The target was the sulfurtransferase complex subunit TusB from Oceanospirillales.

Target sequence: MTTLHTINKPSQSSPALSYAQSALLPGDTLLFIEDGVFSLIENSQSCDIIKTLHDQHAITALLPDVRARGLNNRLPEWVTLVDYDRFVELTETHAKTLSWT

Starting nanobody, numbered sequentially along the chain: QVQLQESGGGLVQPGGSLRLSCAASGFTFKYYAMSWVRQAPGEGREWVSGISSVDGRTDYADSVKGRFTIARDNVKNTLYLLMDSLKSDDTAVYYCAKIAGNNDNPRSGLFDSWGQGTQVTVSS

Folding the sequences together gives this model.
């Protein structure tokens, strides 16, 4: 069974991504929410680190949070956007959800 | 260029089955939610089914639920629709569609690409 990891802080201001990364297991999904979506800006240092993970893990971002921050055209293609309904469904299809702050 | 090529349509009797295929190229198929949409003669397009990219979550219109199965093969870049217990009301051109905006919601009605369609005719 798999874990959904939510990250709500950018790597510049929190070790949340580092902690989540150390806990990742095969099939786990990363979901960036709130200010955490800033870590996904294309060509950033944090985005380059996250890019090494997307072959093994789905990398997702909450669409309302991306939109609210004006980032719609600044994220790489391999970041999949999920709305609130899909967020709820992901918590149902993963065995557990861990929040990293 | 995004290309979507449907196949597998045909003439079938009520109660019969068909499997539709959609070969995808020109984009990274596995990153996008995909959908089947149909259009009966003289009518607007009707969303039939969708499948997410993240976890393979599927959803169906009430009119086809329990009879149709959507599936995807990310290795072959192919979307499928298995249609069972076909009725005359299922007669339509079936389109494979790419959901717009990198949005992973299988129920999204916004599409940025679709194919030329494949005809399904259920005749009694």
């Amino acid at each position: 069974m798999t874990t959904l990891h939510t990250i709500n802080k950018p790597s510049q201001s929190s070790p949340a991504l580092s902690y989540a990364q150390s806990a990742l297991l095969p099939g786990d999904t990363l979901l960036f929410i709130e200010d955490g979506v800033f870590s996904l800006i294309e060509n950033s240092q944090s985005c380059d680190i996250i890019k090494t993970l997307h072959d093994q893990h789905a990398i997702t971002a909450l669409l309302p949070d991306v939109r609210a921050r004006g980032l719609n055209n600044r994220l790489p293609e391999w970041v999949t956007l999920v709305d609130y309904d899909r967020f709820v469904e992901l918590t149902e299809t993963h065995a557990k959800t861990l929040s990293w702050t | 260029q995004v290309q979507l090529q449907e196949s597998g349509g045909g003439l079938v009797q009520p109660g019969g089955s068909l499997r539709l295929s959609c070969a995808a190229s020109g984009f990274t198929f596995k990153y996008y939610a995909m959908s089947w949409v149909r259009q009966a003669p003289g009518e607007g397009r009707e969303w039939v089914s969708g499948i997410s990219s993240v976890d393979g979550r599927t959803d169906y219109a009430d009119s086809v639920k329990g009879r149709f199965t959507i599936a995807r093969d990310n290795v072959k870049n192919t979307l499928y629709l298995l249609m069972d217990s076909l009725k005359s009301d299922d007669t339509a051109v079936y389109y494979c569609a790419k959901i717009a905006g990198n949005n992973d919601n299988p129920r999204s009605g916004l599409f940025d690409s679709w194919g030329q369609g494949t005809q399904v005719t259920v005749s009694s």

All structures and binding effects described here were computed, and none was measured in an experiment.

Step 1 made V54S in CDR2 and N102V in CDR3, and predicted binding was far weaker than for the starting baseline. Binder V54 had rested against target T60, T80 and L90, while binder N102 hydrogen-bonded to the backbone of target E77 and V79 and paired main chain to main chain with L81. The variant could not be placed reliably. Serine offers less nonpolar surface and a valine side chain cannot hydrogen-bond, so either substitution could have been responsible.

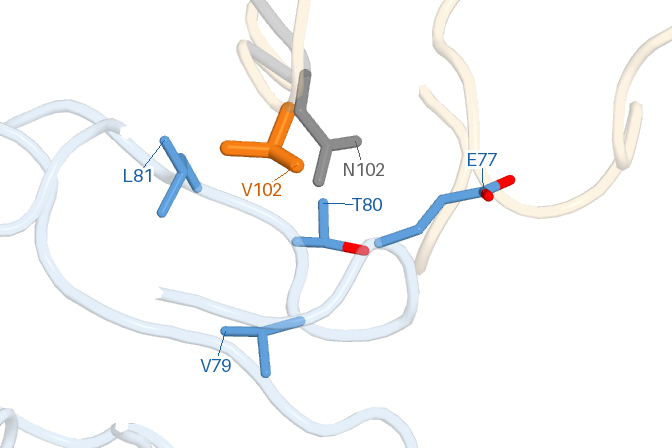
N102V overlaid on the baseline pose, with the old side chain gray, the new one orange and target E77, V79, T80 and L81 blue. In every panel, a dashed line is a polar contact in that particular model; the description keeps to bonds found in a majority of the models.

Step 2 paired T28F in CDR1 with S52G in CDR2 and was predicted to be strongly deleterious. Binder T28 had hydrogen-bonded to target E77, and binder S52 to target R86. Both hydroxyls were removed, which may explain why no dependable binding mode emerged.

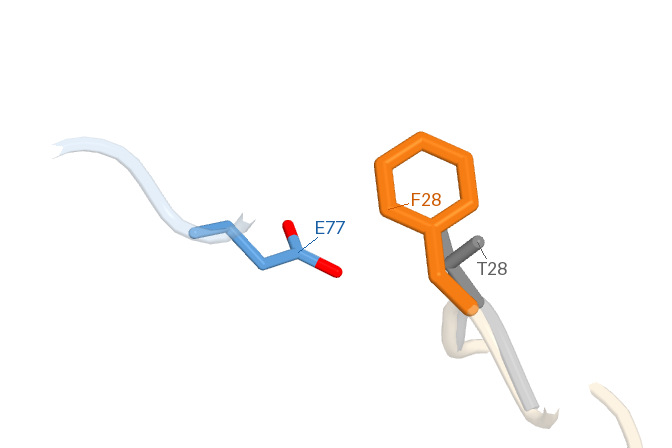
T28F overlaid on the baseline pose, beside target E77.

Step 3 combined R57Y in CDR2 with N102V and was expected to reduce affinity sharply. The position of the binder became uncertain. It gave up the salt bridge from R57 to target E89, along with the amide at 102. N102V was shared with step 1, making it a suspect, although neither step isolated it.

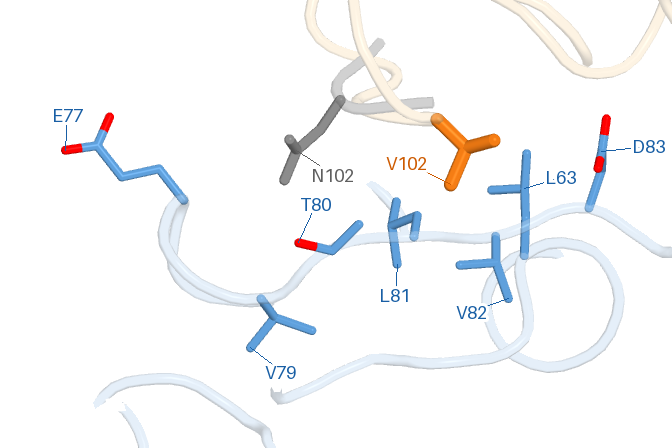
N102V with target L63, E77 and V79 through D83.

Step 4 made Y31F and Y32W in CDR1, and predicted binding was much weaker. Binder Y31 had lain against target H54, E77 and W78, and binder Y32 had hydrogen-bonded to E77. Keeping both positions aromatic did not preserve a credible complex, perhaps because of the missing hydroxyls or the bulkier indole.

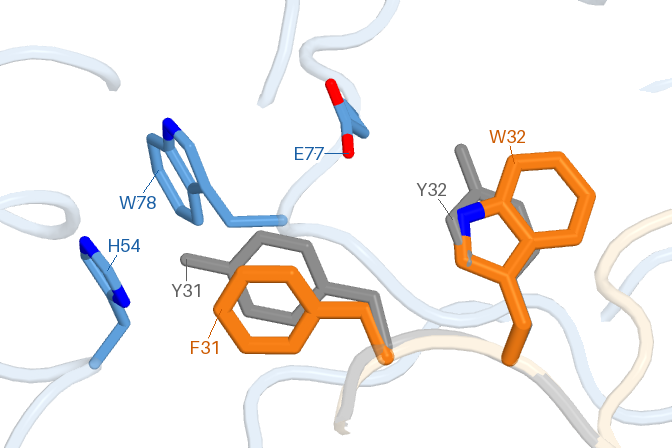
Y31F and Y32W overlaid on the baseline pose, with target H54, E77 and W78.

Step 5, D55W in CDR2 with N105Y in CDR3, was predicted to be highly deleterious. Binder D55 had formed a salt bridge with target R86, touched L90 and hydrogen-bonded to T93. Binder N105 had hydrogen-bonded to target D83 and leaned on R86. No reliable pose remained, suggesting that at least one large ring was a poor replacement for a short polar group.

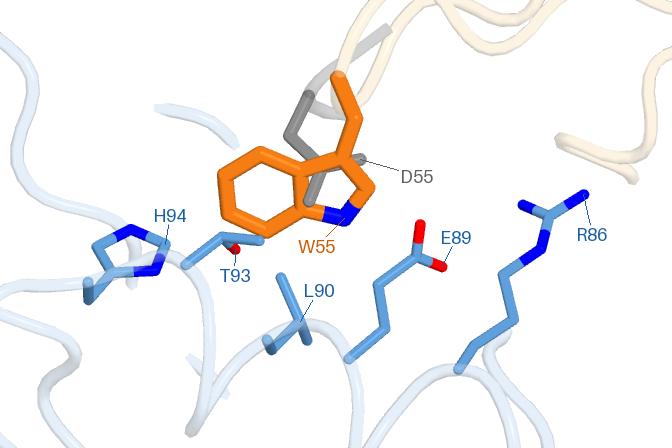
D55W with target R86, E89, L90, T93 and H94.

Step 6 introduced K30R in CDR1 and N103Y in CDR3 and was expected to enhance affinity. Binder K30 had lacked a stable partner, whereas arginine formed a salt bridge with target D55. Binder N103 had only grazed target L81 and D83, whereas tyrosine settled against L63, V82 and D83 and hydrogen-bonded to D83. These gains apparently outweighed the loss of the bond from binder N105 to target D83. Both substitutions entered the baseline.

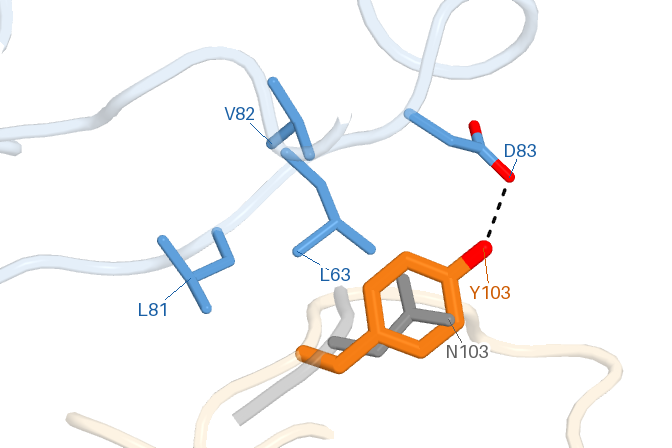
N103Y with target L63, L81, V82 and D83.

Step 7 made R30K and Y103R, and predicted binding fell far below the new baseline. The arginine that reached target D55 and the ring that covered target L63 and V82 were both gone, and the binder had no well-defined placement. A flexible, charged side chain at 103 may have suited that nonpolar patch poorly.

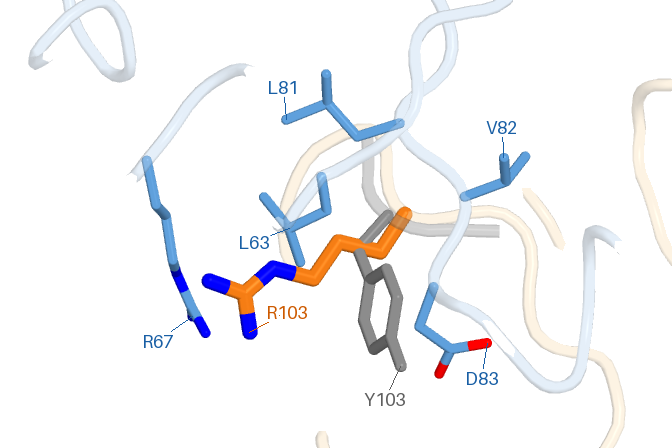
Y103R with target L63, R67, L81, V82 and D83.

Step 8 tried R30S and Y103F and was predicted to be deleterious. Phenylalanine still covered target L63, V82 and D83 and also met L81, but could not hydrogen-bond to D83. Serine lost the salt bridge to target D55, and binder Y32 no longer rested on target E77. The ring's packing survived, so the cost plausibly came from these other losses.

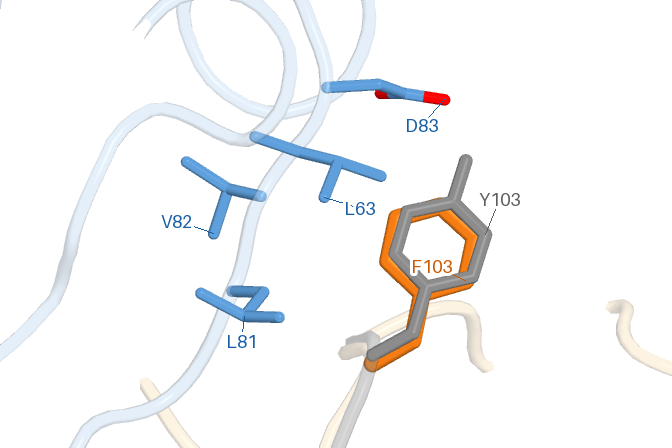
Y103F with target L63, L81, V82 and D83.

Step 9 combined R30Y with D104A in CDR3 and was expected to reduce affinity greatly. Binder D104 had touched target T80, made main-chain hydrogen bonds to L81 and R86, and formed a salt bridge with R86. Removing its carboxylate together with binder R30 eliminated two charge pairs, a likely reason that no convincing complex formed.

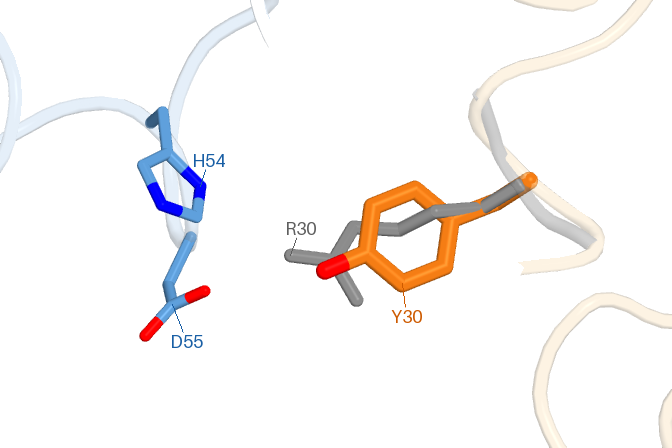
R30Y overlaid on the baseline pose, with target H54 and D55.

Step 10 made D55Y and N102Q, and predicted binding was far weaker, with no trustworthy pose. Tyrosine could not replace the salt bridge from binder D55 to target R86. Glutamine kept an amide, but its extra methylene may have misaligned it with the backbone of target E77 and V79.

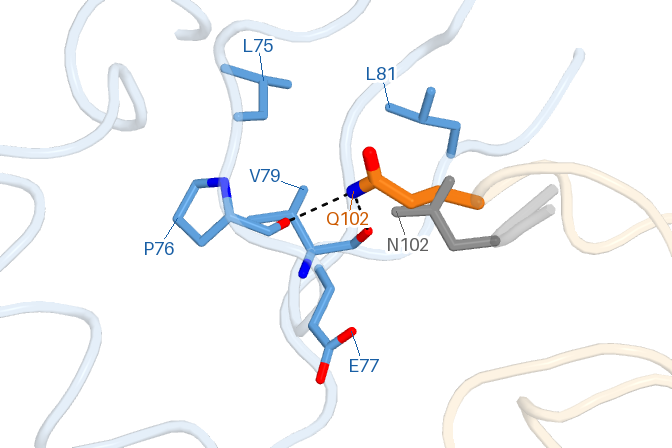
N102Q with target L75, P76, E77, V79 and L81.

Step 11 paired R57Y with G109E in CDR3 and was predicted to be beneficial. Binder R57 had formed salt bridges with target E89 and E92, while tyrosine simply lay against E89. Binder E109 found no lasting target contact, but binder R107 gained a salt bridge to target E89, possibly compensating for R57. Both substitutions were carried forward. The tolerance of R57Y here also pointed toward N102V as the problem in step 3.

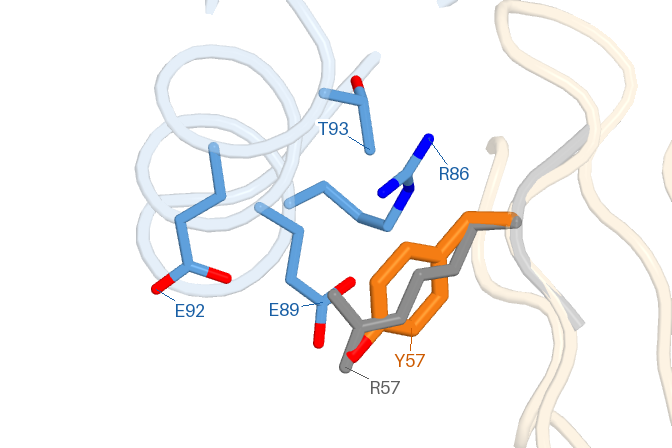
R57Y with target R86, E89, E92 and T93.

Step 12, Y57W with D104G, was expected to reduce affinity substantially. Tryptophan spread across target V82, R86, E89 and L90 and hydrogen-bonded to E89. Glycine kept the main-chain bond to target L81 but lost T80 and R86. Binder N102 gained contacts with target P76 and E77, while binder R30, S52 and V54 lost links to the target's H54 backbone, R86 and T60, respectively. Broader packing apparently could not make up for the disrupted polar network around R86.

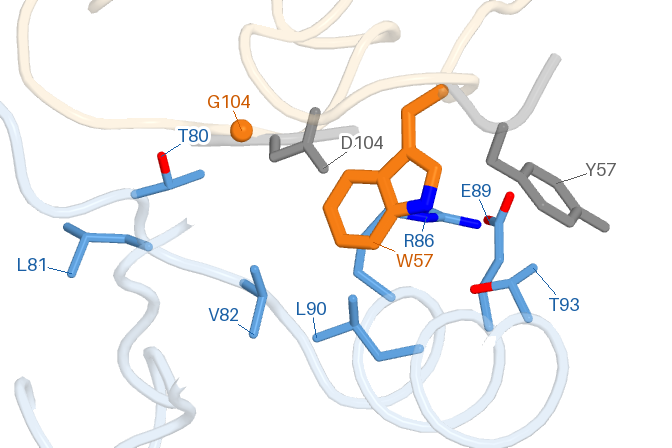
Y57W and D104G with target T80, L81, V82, R86, E89, L90 and T93.

Step 13 made R30D along with P106Q in CDR3, and predicted binding was weaker. Binder R30 had hydrogen-bonded to target H54 and paired with target D55, whereas aspartate held neither, as might be expected of an acid near another acid. Binder P106 had only brushed target R86, and glutamine added a hydrogen bond to target E89, seemingly too little to compensate.

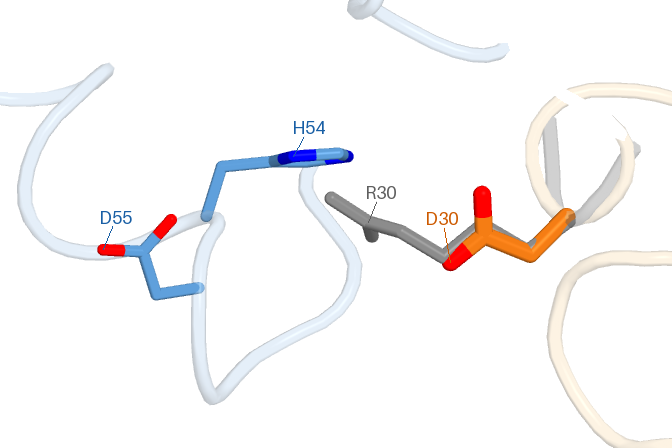
R30D with target H54 and D55.

Step 14 placed S53Y and D55Y in CDR2 and was predicted to be strongly deleterious. Binder S53 had made only marginal contact with target T80, while binder D55 engaged target R86, L90 and T93. The variant could not be positioned with confidence. Crowding was one possible cause, and another was the lost carboxylate, as in steps 5 and 10.

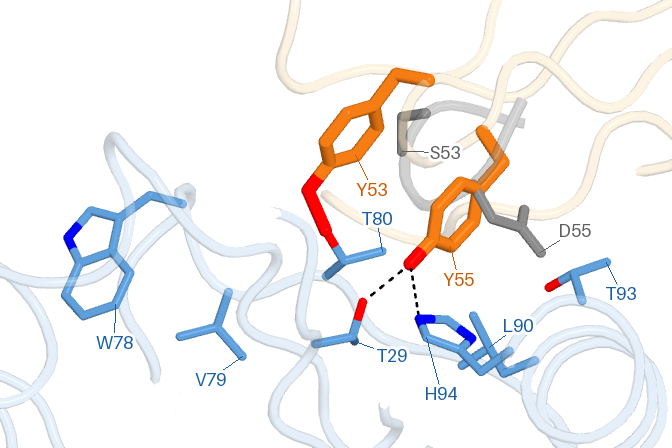
S53Y and D55Y with target T29, W78, V79, T80, L90, T93 and H94.

Step 15 combined Y32K with L110E in CDR3, and predicted binding was stronger. Binder Y32 had touched and hydrogen-bonded to target E77, but lysine made no persistent contact, and neither residue at 110 did. Binder Y31 also lost packing against target H54 and E77, as did binder V54 against target T80. The contacts therefore did not explain the gain. Both substitutions joined the baseline.

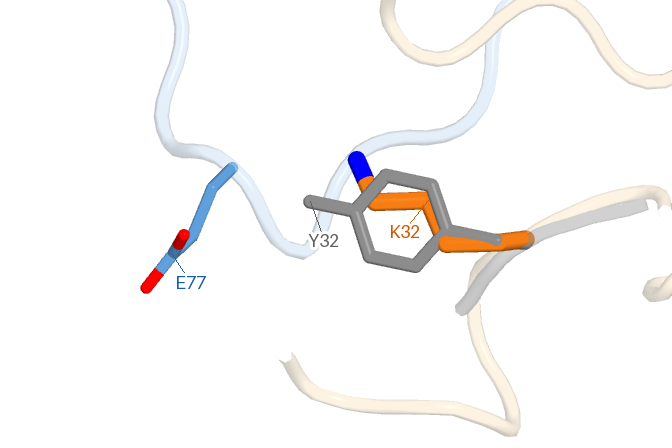
Y32K beside target E77.

Step 16 made V54D and N105D and was expected to reduce affinity severely. Binder position 54 traded nonpolar contact with target T60 and L90 for a salt bridge to R86. At binder 105, the hydrogen bond to target D83, present again in the baseline, gave way to two neighbouring negative charges. Binder N102 gained packing against target L81 but lost its bond to the E77 backbone. Repulsion and the burial of charge probably outweighed the new salt bridge.

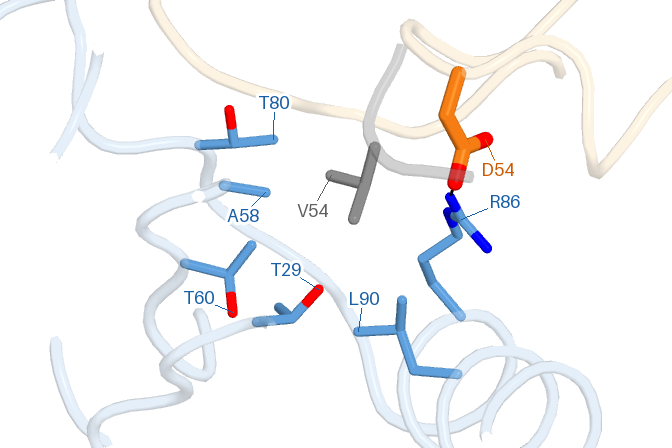
V54D with target T29, A58, T60, T80, R86 and L90.

The best design was the baseline from step 15, carrying K30R, Y32K, R57Y, N103Y, G109E and L110E. Its interface was modelled with confidence, and its predicted binding was far stronger than that of the starting nanobody.

Final sequence: QVQLQESGGGLVQPGGSLRLSCAASGFTFRYKAMSWVRQAPGEGREWVSGISSVDGYTDYADSVKGRFTIARDNVKNTLYLLMDSLKSDDTAVYYCAKIAGNYDNPRSEEFDSWGQGTQVTVSS

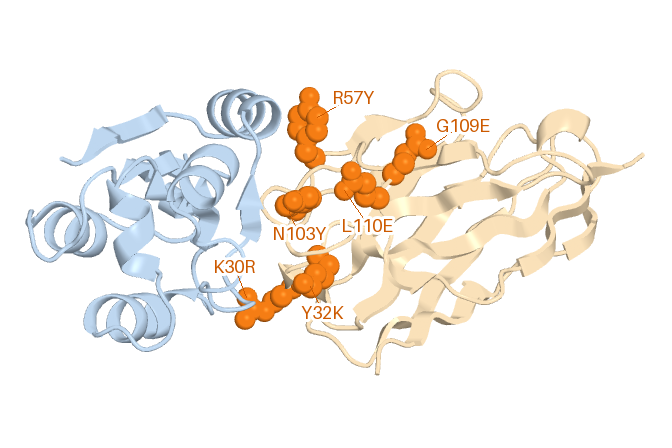
The final complex, with the target pale blue, the binder pale orange and side chains that differ from the start as orange spheres.

Because substitutions came in pairs, preferences at single positions remained inferences. The predictions favored short polar binder residues around target R86: S52, the acids D55 and D104, and a neutral N105 that could also bond to target D83. They favored N102 against the target backbone at E77 and V79, with binder 102 and 104 both pairing with the main chain of target L81. Around this core, the preferred binder had arginine at 30 for target H54 and D55, tyrosine at 31 for W78, a small nonpolar residue at 54 for T60 and L90, and an aromatic ring at 103 for L63. Binder Y57 and R107 together served target E89, and binder K32, E109 and E110 were accommodated without lasting target contacts.

The predictions argued against large rings at binder 55, replacing N102, removing the acid at 104, and placing acids at 30, 54 or 105. They favored adding contacts from underused positions while keeping the polar core intact.